Student: This site on a Campylobacteraceae cell division protein mixes greasy helical side chains with acidic ones. How does a binder cover the hydrophobic surface while accommodating those charges? I have a 78-residue minibinder and a target sequence that may be a single domain.

Target: MNQNEINDLMYEVSVLLEAVLYFAGVDKKYLRKAAEVYVEMIDEALDDKDLKGVDEVIEVVKFLKADHPEFFKK

Starting binder: NNNSDEEIVRALARRLIRIAEVALERAKRMGDPEAAERLRDIISRLESAYREGDDASVVLEIARELKVVIFGLIRAMQ

Tutor: Every structure and outcome here is a computer prediction, with no laboratory measurement behind it. Each design is compared with the template, meaning the best binder so far.

Student: What does E21M/S57G/I70Y do? Binder E21 grazes target G53 and V54, binder S57 grazes target E5, and binder I70 rests against target L16 and F23.

Tutor: The modelled interface deteriorates sharply, and the binder has no reliable placement. Tyrosine may crowd position 70, or glycine may loosen its helix, but their effects cannot be separated from that of E21M.

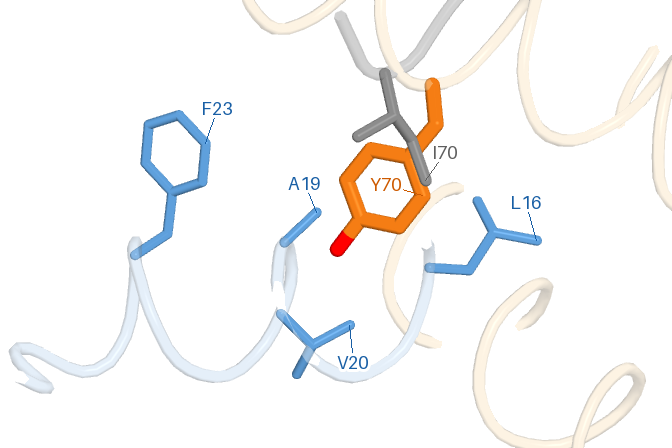
Binder I70Y beside target L16, A19, V20 and F23, with the old side chain gray, the new one orange and target residues blue. The close-ups each come from a single predicted structure, whose polar contacts are dashed; the text counts only contacts that most of the models share.

Student: And I19M/I74Y? I19, on binder helix 1, meets target L16, L17 and V20, while I74, on binder helix 3, meets target A19, Y22 and F23.

Tutor: This pair is expected to reduce affinity. Methionine adds target V13, while tyrosine loses target F23, and binder M77 picks up target Y22. Losing the phenylalanine contact may matter, though either mutation could be responsible.

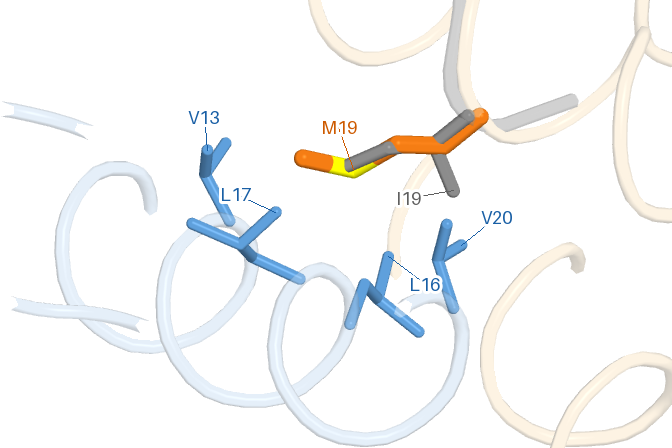
Binder I19M with target V13, L16, L17 and V20.

Student: Binder R26 lies against target F23. What about R26L?

Tutor: The modelled interaction gets weaker. Leucine still touches F23 and binder V22 gains target V54, but binder I70 loses F23. Perhaps this position needs a polar tip that can face water.

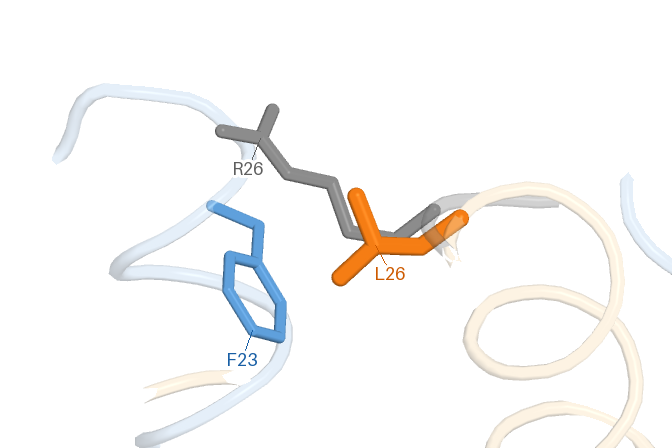
Binder R26L beside target F23.

Student: K67, on binder helix 3, forms a salt bridge with target E12 and touches target L16. How does K67I fare?

Tutor: Predicted affinity falls steeply, with no dependable bound arrangement. Isoleucine cannot pair with the glutamate and may leave its charge stranded beside a greasy group.

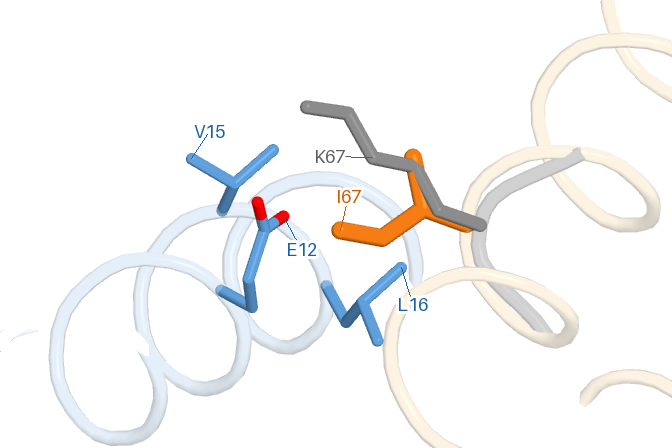
Binder K67I laid onto the earlier design's pose, with target E12, V15 and L16.

Student: What if that same lysine becomes arginine, K67R?

Tutor: The modelled interface improves, and K67R enters the template. Arginine keeps both the bridge to target E12 and the contact with target L16. The partners are unchanged, so they do not explain the gain, but the broader charged group may pair more comfortably with glutamate.

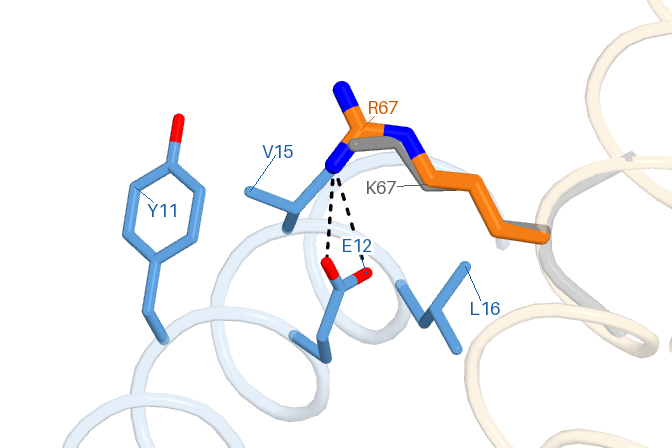
Binder K67R with target Y11, E12, V15 and L16.

Student: How about R26Q, replacing the arginine that rests on target F23?

Tutor: The modelled interaction is essentially unchanged, so the template keeps arginine. Glutamine also touches F23. Given the leucine result, polarity seems more useful here than positive charge itself.

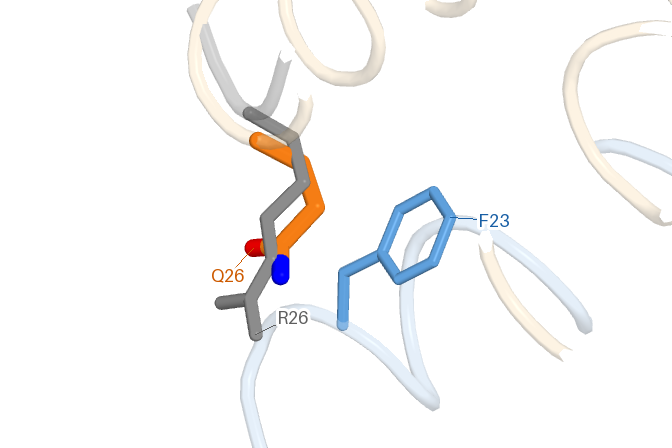
Binder R26Q beside target F23.

Student: What does I19L do where the isoleucine contacts target L16, L17 and V20?

Tutor: Expected affinity stays about level, and the template stands. Leucine meets the same residues, as seems reasonable for an equally large hydrophobic side chain with different branching.

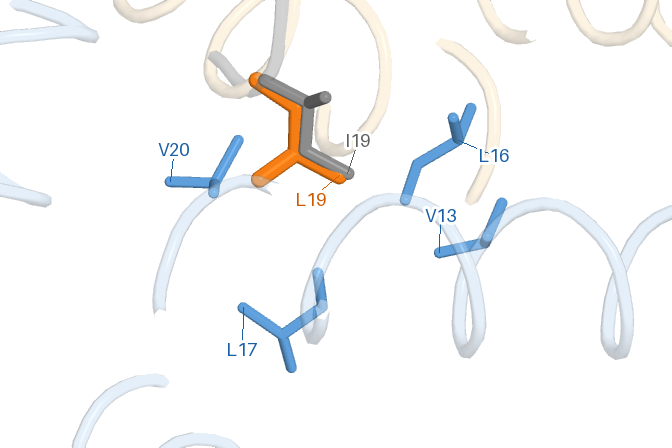
Binder I19L with target V13, L16, L17 and V20.

Student: Binder V22 sits against target V20, V54 and V57, and binder F71 against target V15. What happens with V22K/F71Y?

Tutor: The modelled interaction gets much weaker, and no trustworthy complex emerges. Burying lysine among valines is a plausible cause, although the added tyrosine hydroxyl could contribute.

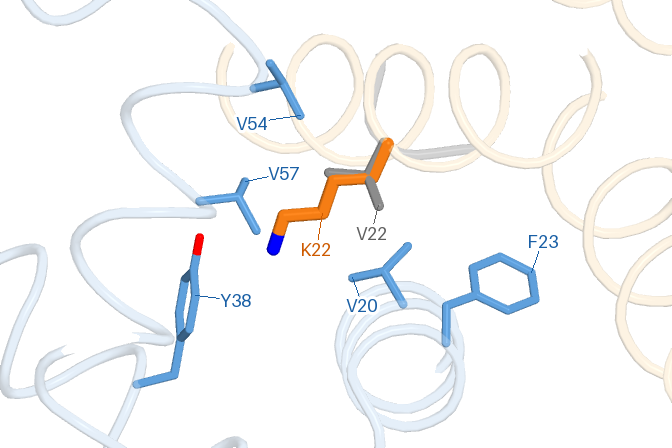
Binder V22K laid onto the earlier design's pose, with target V20, F23, Y38, V54 and V57.

Student: And I74Y/Q78D? The isoleucine covers target A19, Y22 and F23, while the binder's terminal glutamine only brushes Y22.

Tutor: The modelled interface deteriorates. Tyrosine retains only target Y22, and aspartate makes no lasting contact. Both designs containing I74Y lose ground, suggesting that isoleucine fits better, though neither isolates that mutation.

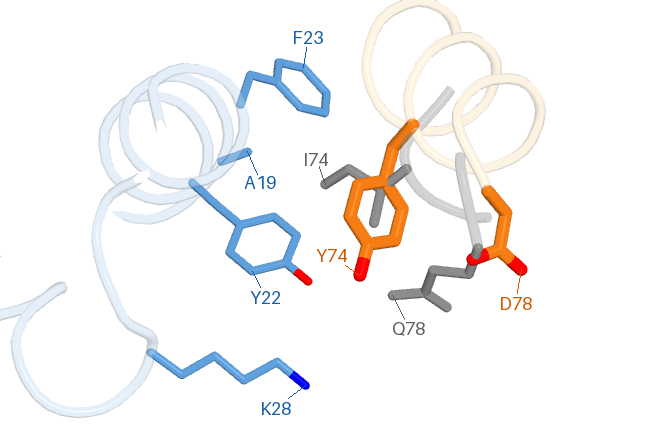
Binder I74Y/Q78D with target A19, Y22, F23 and K28.

Student: What about R15F/L66F/I70A? Binder R15 touches target V13, binder L66 touches target L16, and binder I70 touches target L16 and F23.

Tutor: Together they are expected to enhance affinity, and all three join the template. Binder F15 reaches target V13, L17 and Y38, binder F66 keeps target L16, and the alanine only skims the surface.

Elsewhere, binder E21 now leans on target V54 and hydrogen bonds to its backbone, binder R67 trades target L16 for V15, and binder I19 loses target L17. Wider aromatic coverage and less bulk at position 70 may let the helices settle differently, but no single mutation can take the credit.

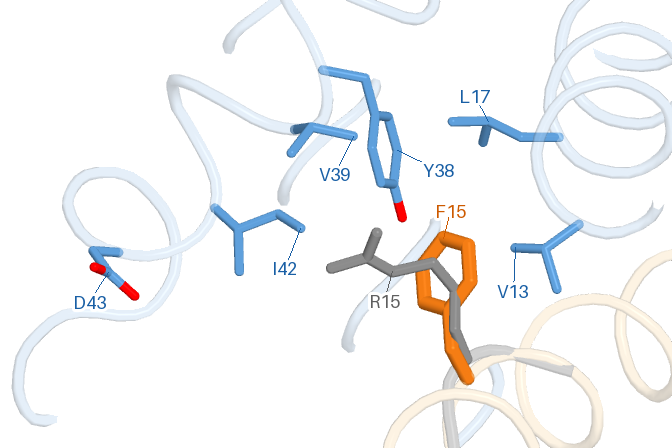
Binder R15F with target V13, L17, Y38, V39, I42 and D43.

Student: Binder R18 contacts target G53, in a loop, and forms a salt bridge with target E56. What follows from R18N?

Tutor: The modelled interaction gets stronger, making this the template. Asparagine keeps G53, while the bridges to E56 from binder positions 18 and 14 both disappear. Binder R26 gains a hydrogen bond to the backbone of target F23. A shorter side chain may suit the loop, and those bridges appear dispensable.

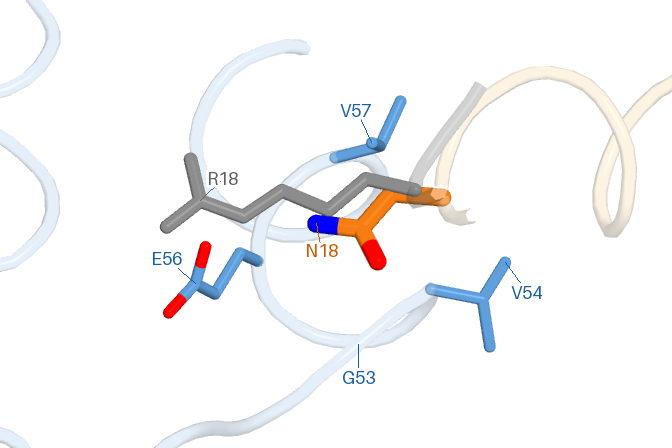
Binder R18N with target G53, V54, E56 and V57.

Student: In this template, binder I19 touches target L16 and V20. What does I19L do here?

Tutor: Now the modelled interface improves, and leucine is carried forward. It keeps both contacts and recovers target L17. Earlier, isoleucine already reached L17, which may be why the same mutation offered nothing then.

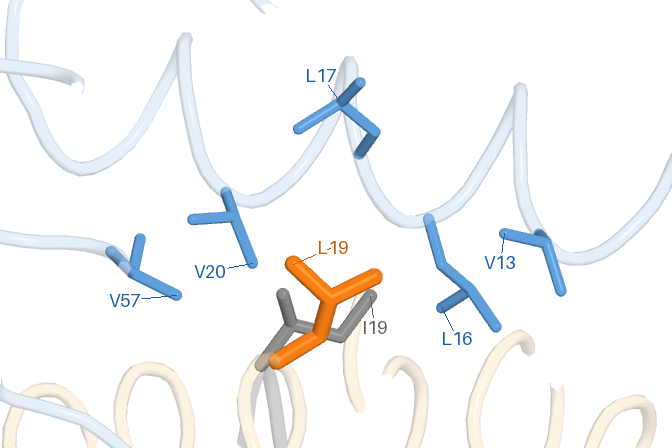
Binder I19L with target V13, L16, L17, V20 and V57.

Student: And L19R, replacing that leucine against target L16, L17 and V20?

Tutor: It is expected to reduce affinity greatly, and the binder's position becomes uncertain. These hydrophobic neighbours probably cannot compensate for stripping water from a charged group.

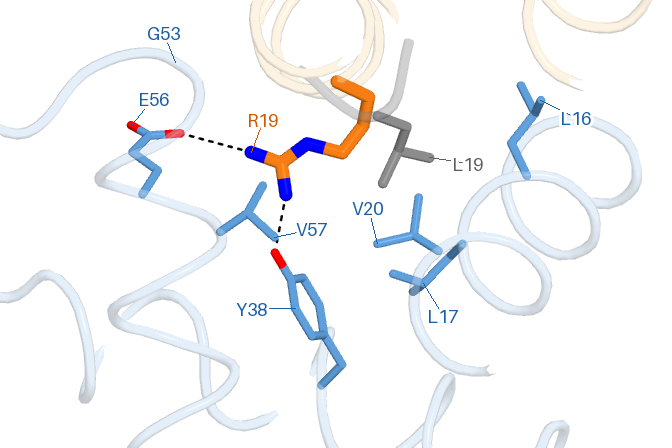
Binder L19R with target L16, L17, V20, Y38, E56 and V57.

Student: Binder L16 touches target V13, and binder R26 touches target F23. How does L16W/R26Q turn out?

Tutor: This design strengthens the modelled interaction and becomes the template. Tryptophan spans target L9, E12, V13 and L16, while glutamine keeps target F23. Binder D5 and N18 gain hydrogen bonds to the backbones of target M1 and G53, respectively, although some helix 1 contacts with target I6 and V13 are lost.

R26Q alone was neutral, which points toward the broad tryptophan ring as the cause, but that comparison used an earlier template.

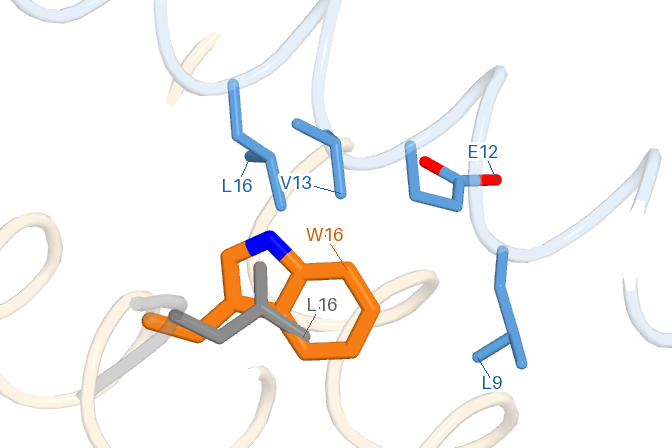
Binder L16W with target L9, E12, V13 and L16.

Student: What about W16L/A70W? The existing tryptophan covers target L9, E12, V13 and L16, and the alanine lightly brushes target L16, A19 and F23.

Tutor: The modelled interface deteriorates severely. Leucine reaches only target V13, and binder D5 loses target M1, though the new tryptophan contacts target L16, A19, V20 and F23. Lost coverage at binder position 16, crowding at 70, or both could be responsible. Touching more neighbours need not mean fitting better.

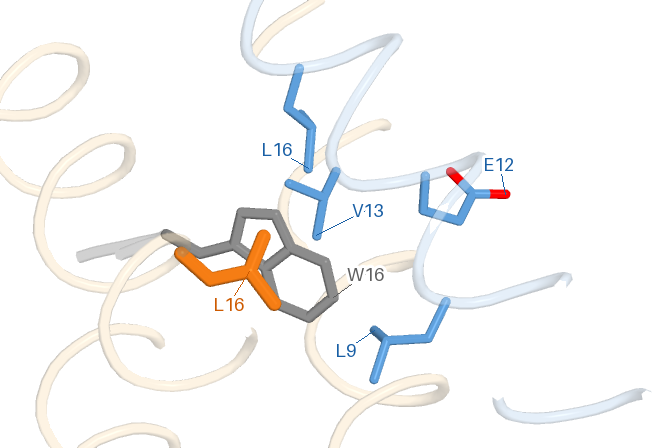
Binder W16L with target L9, E12, V13 and L16.

Student: A63, on binder helix 3, sits against target E12. What does A63Q do?

Tutor: A large drop in affinity is predicted, with no convincing placement of the binder, so alanine stays. There may be no room for glutamine beside the glutamate that pairs with binder R67.

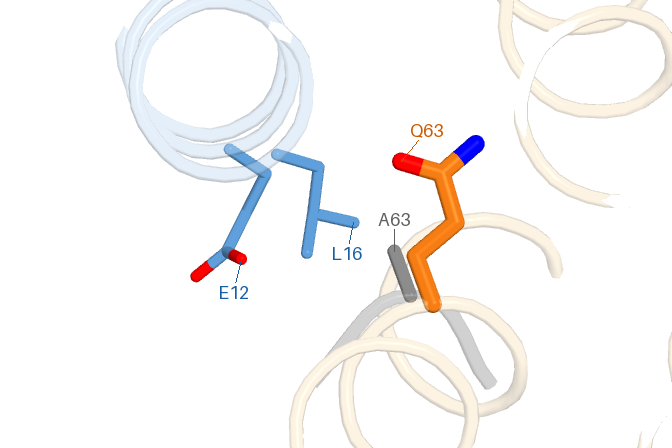
Binder A63Q with target E12 and L16.

Student: Which design comes out best overall?

Tutor: The one carrying R15F/L16W/R18N/I19L/R26Q/L66F/K67R/I70A. Its modelled interface is greatly improved over the start and is predicted with confidence.

Final binder: NNNSDEEIVRALARFWINLAEVALEQAKRMGDPEAAERLRDIISRLESAYREGDDASVVLEIAREFRVVAFGLIRAMQ

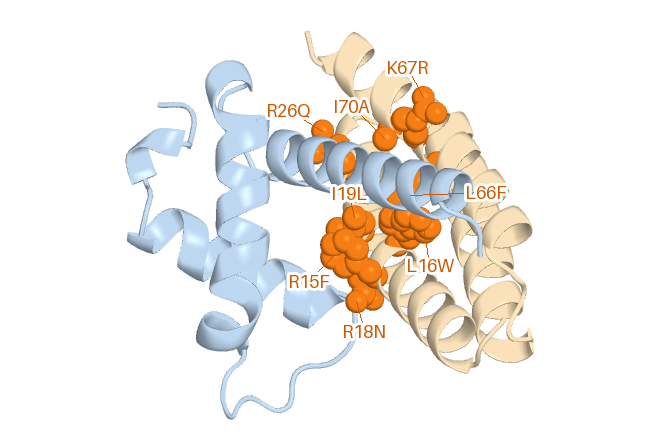
The final complex, with the target pale blue, the binder pale orange and side chains that differ from the start as orange spheres.

Student: So what does this target want from a binder?

Tutor: The predictions favor a hydrophobic face built from binder helices 1 and 3. On helix 1, aromatic F15 meets target Y38, and binder W16 spreads over target L9, E12, V13 and L16. The binder's aliphatic L19 and V22 cover the patch around target V20 and V57. On helix 3, binder F66 and F71 meet target L16 and V15, respectively, and binder I74 fits against target A19, Y22 and F23.

Around that face, they favor a positive charge at binder position 67, preferably arginine, for target E12. Asparagine at binder 18 suits the target's G53 loop, and a polar residue at binder 26 suits the spot beside target F23.

They argue against charge at binder 19, a greasy replacement at 26 or 67, and extra bulk at 63. Less certainly, because those mutations came in combinations, they also discourage charge at 22, large aromatics at 70 and tyrosine at 74.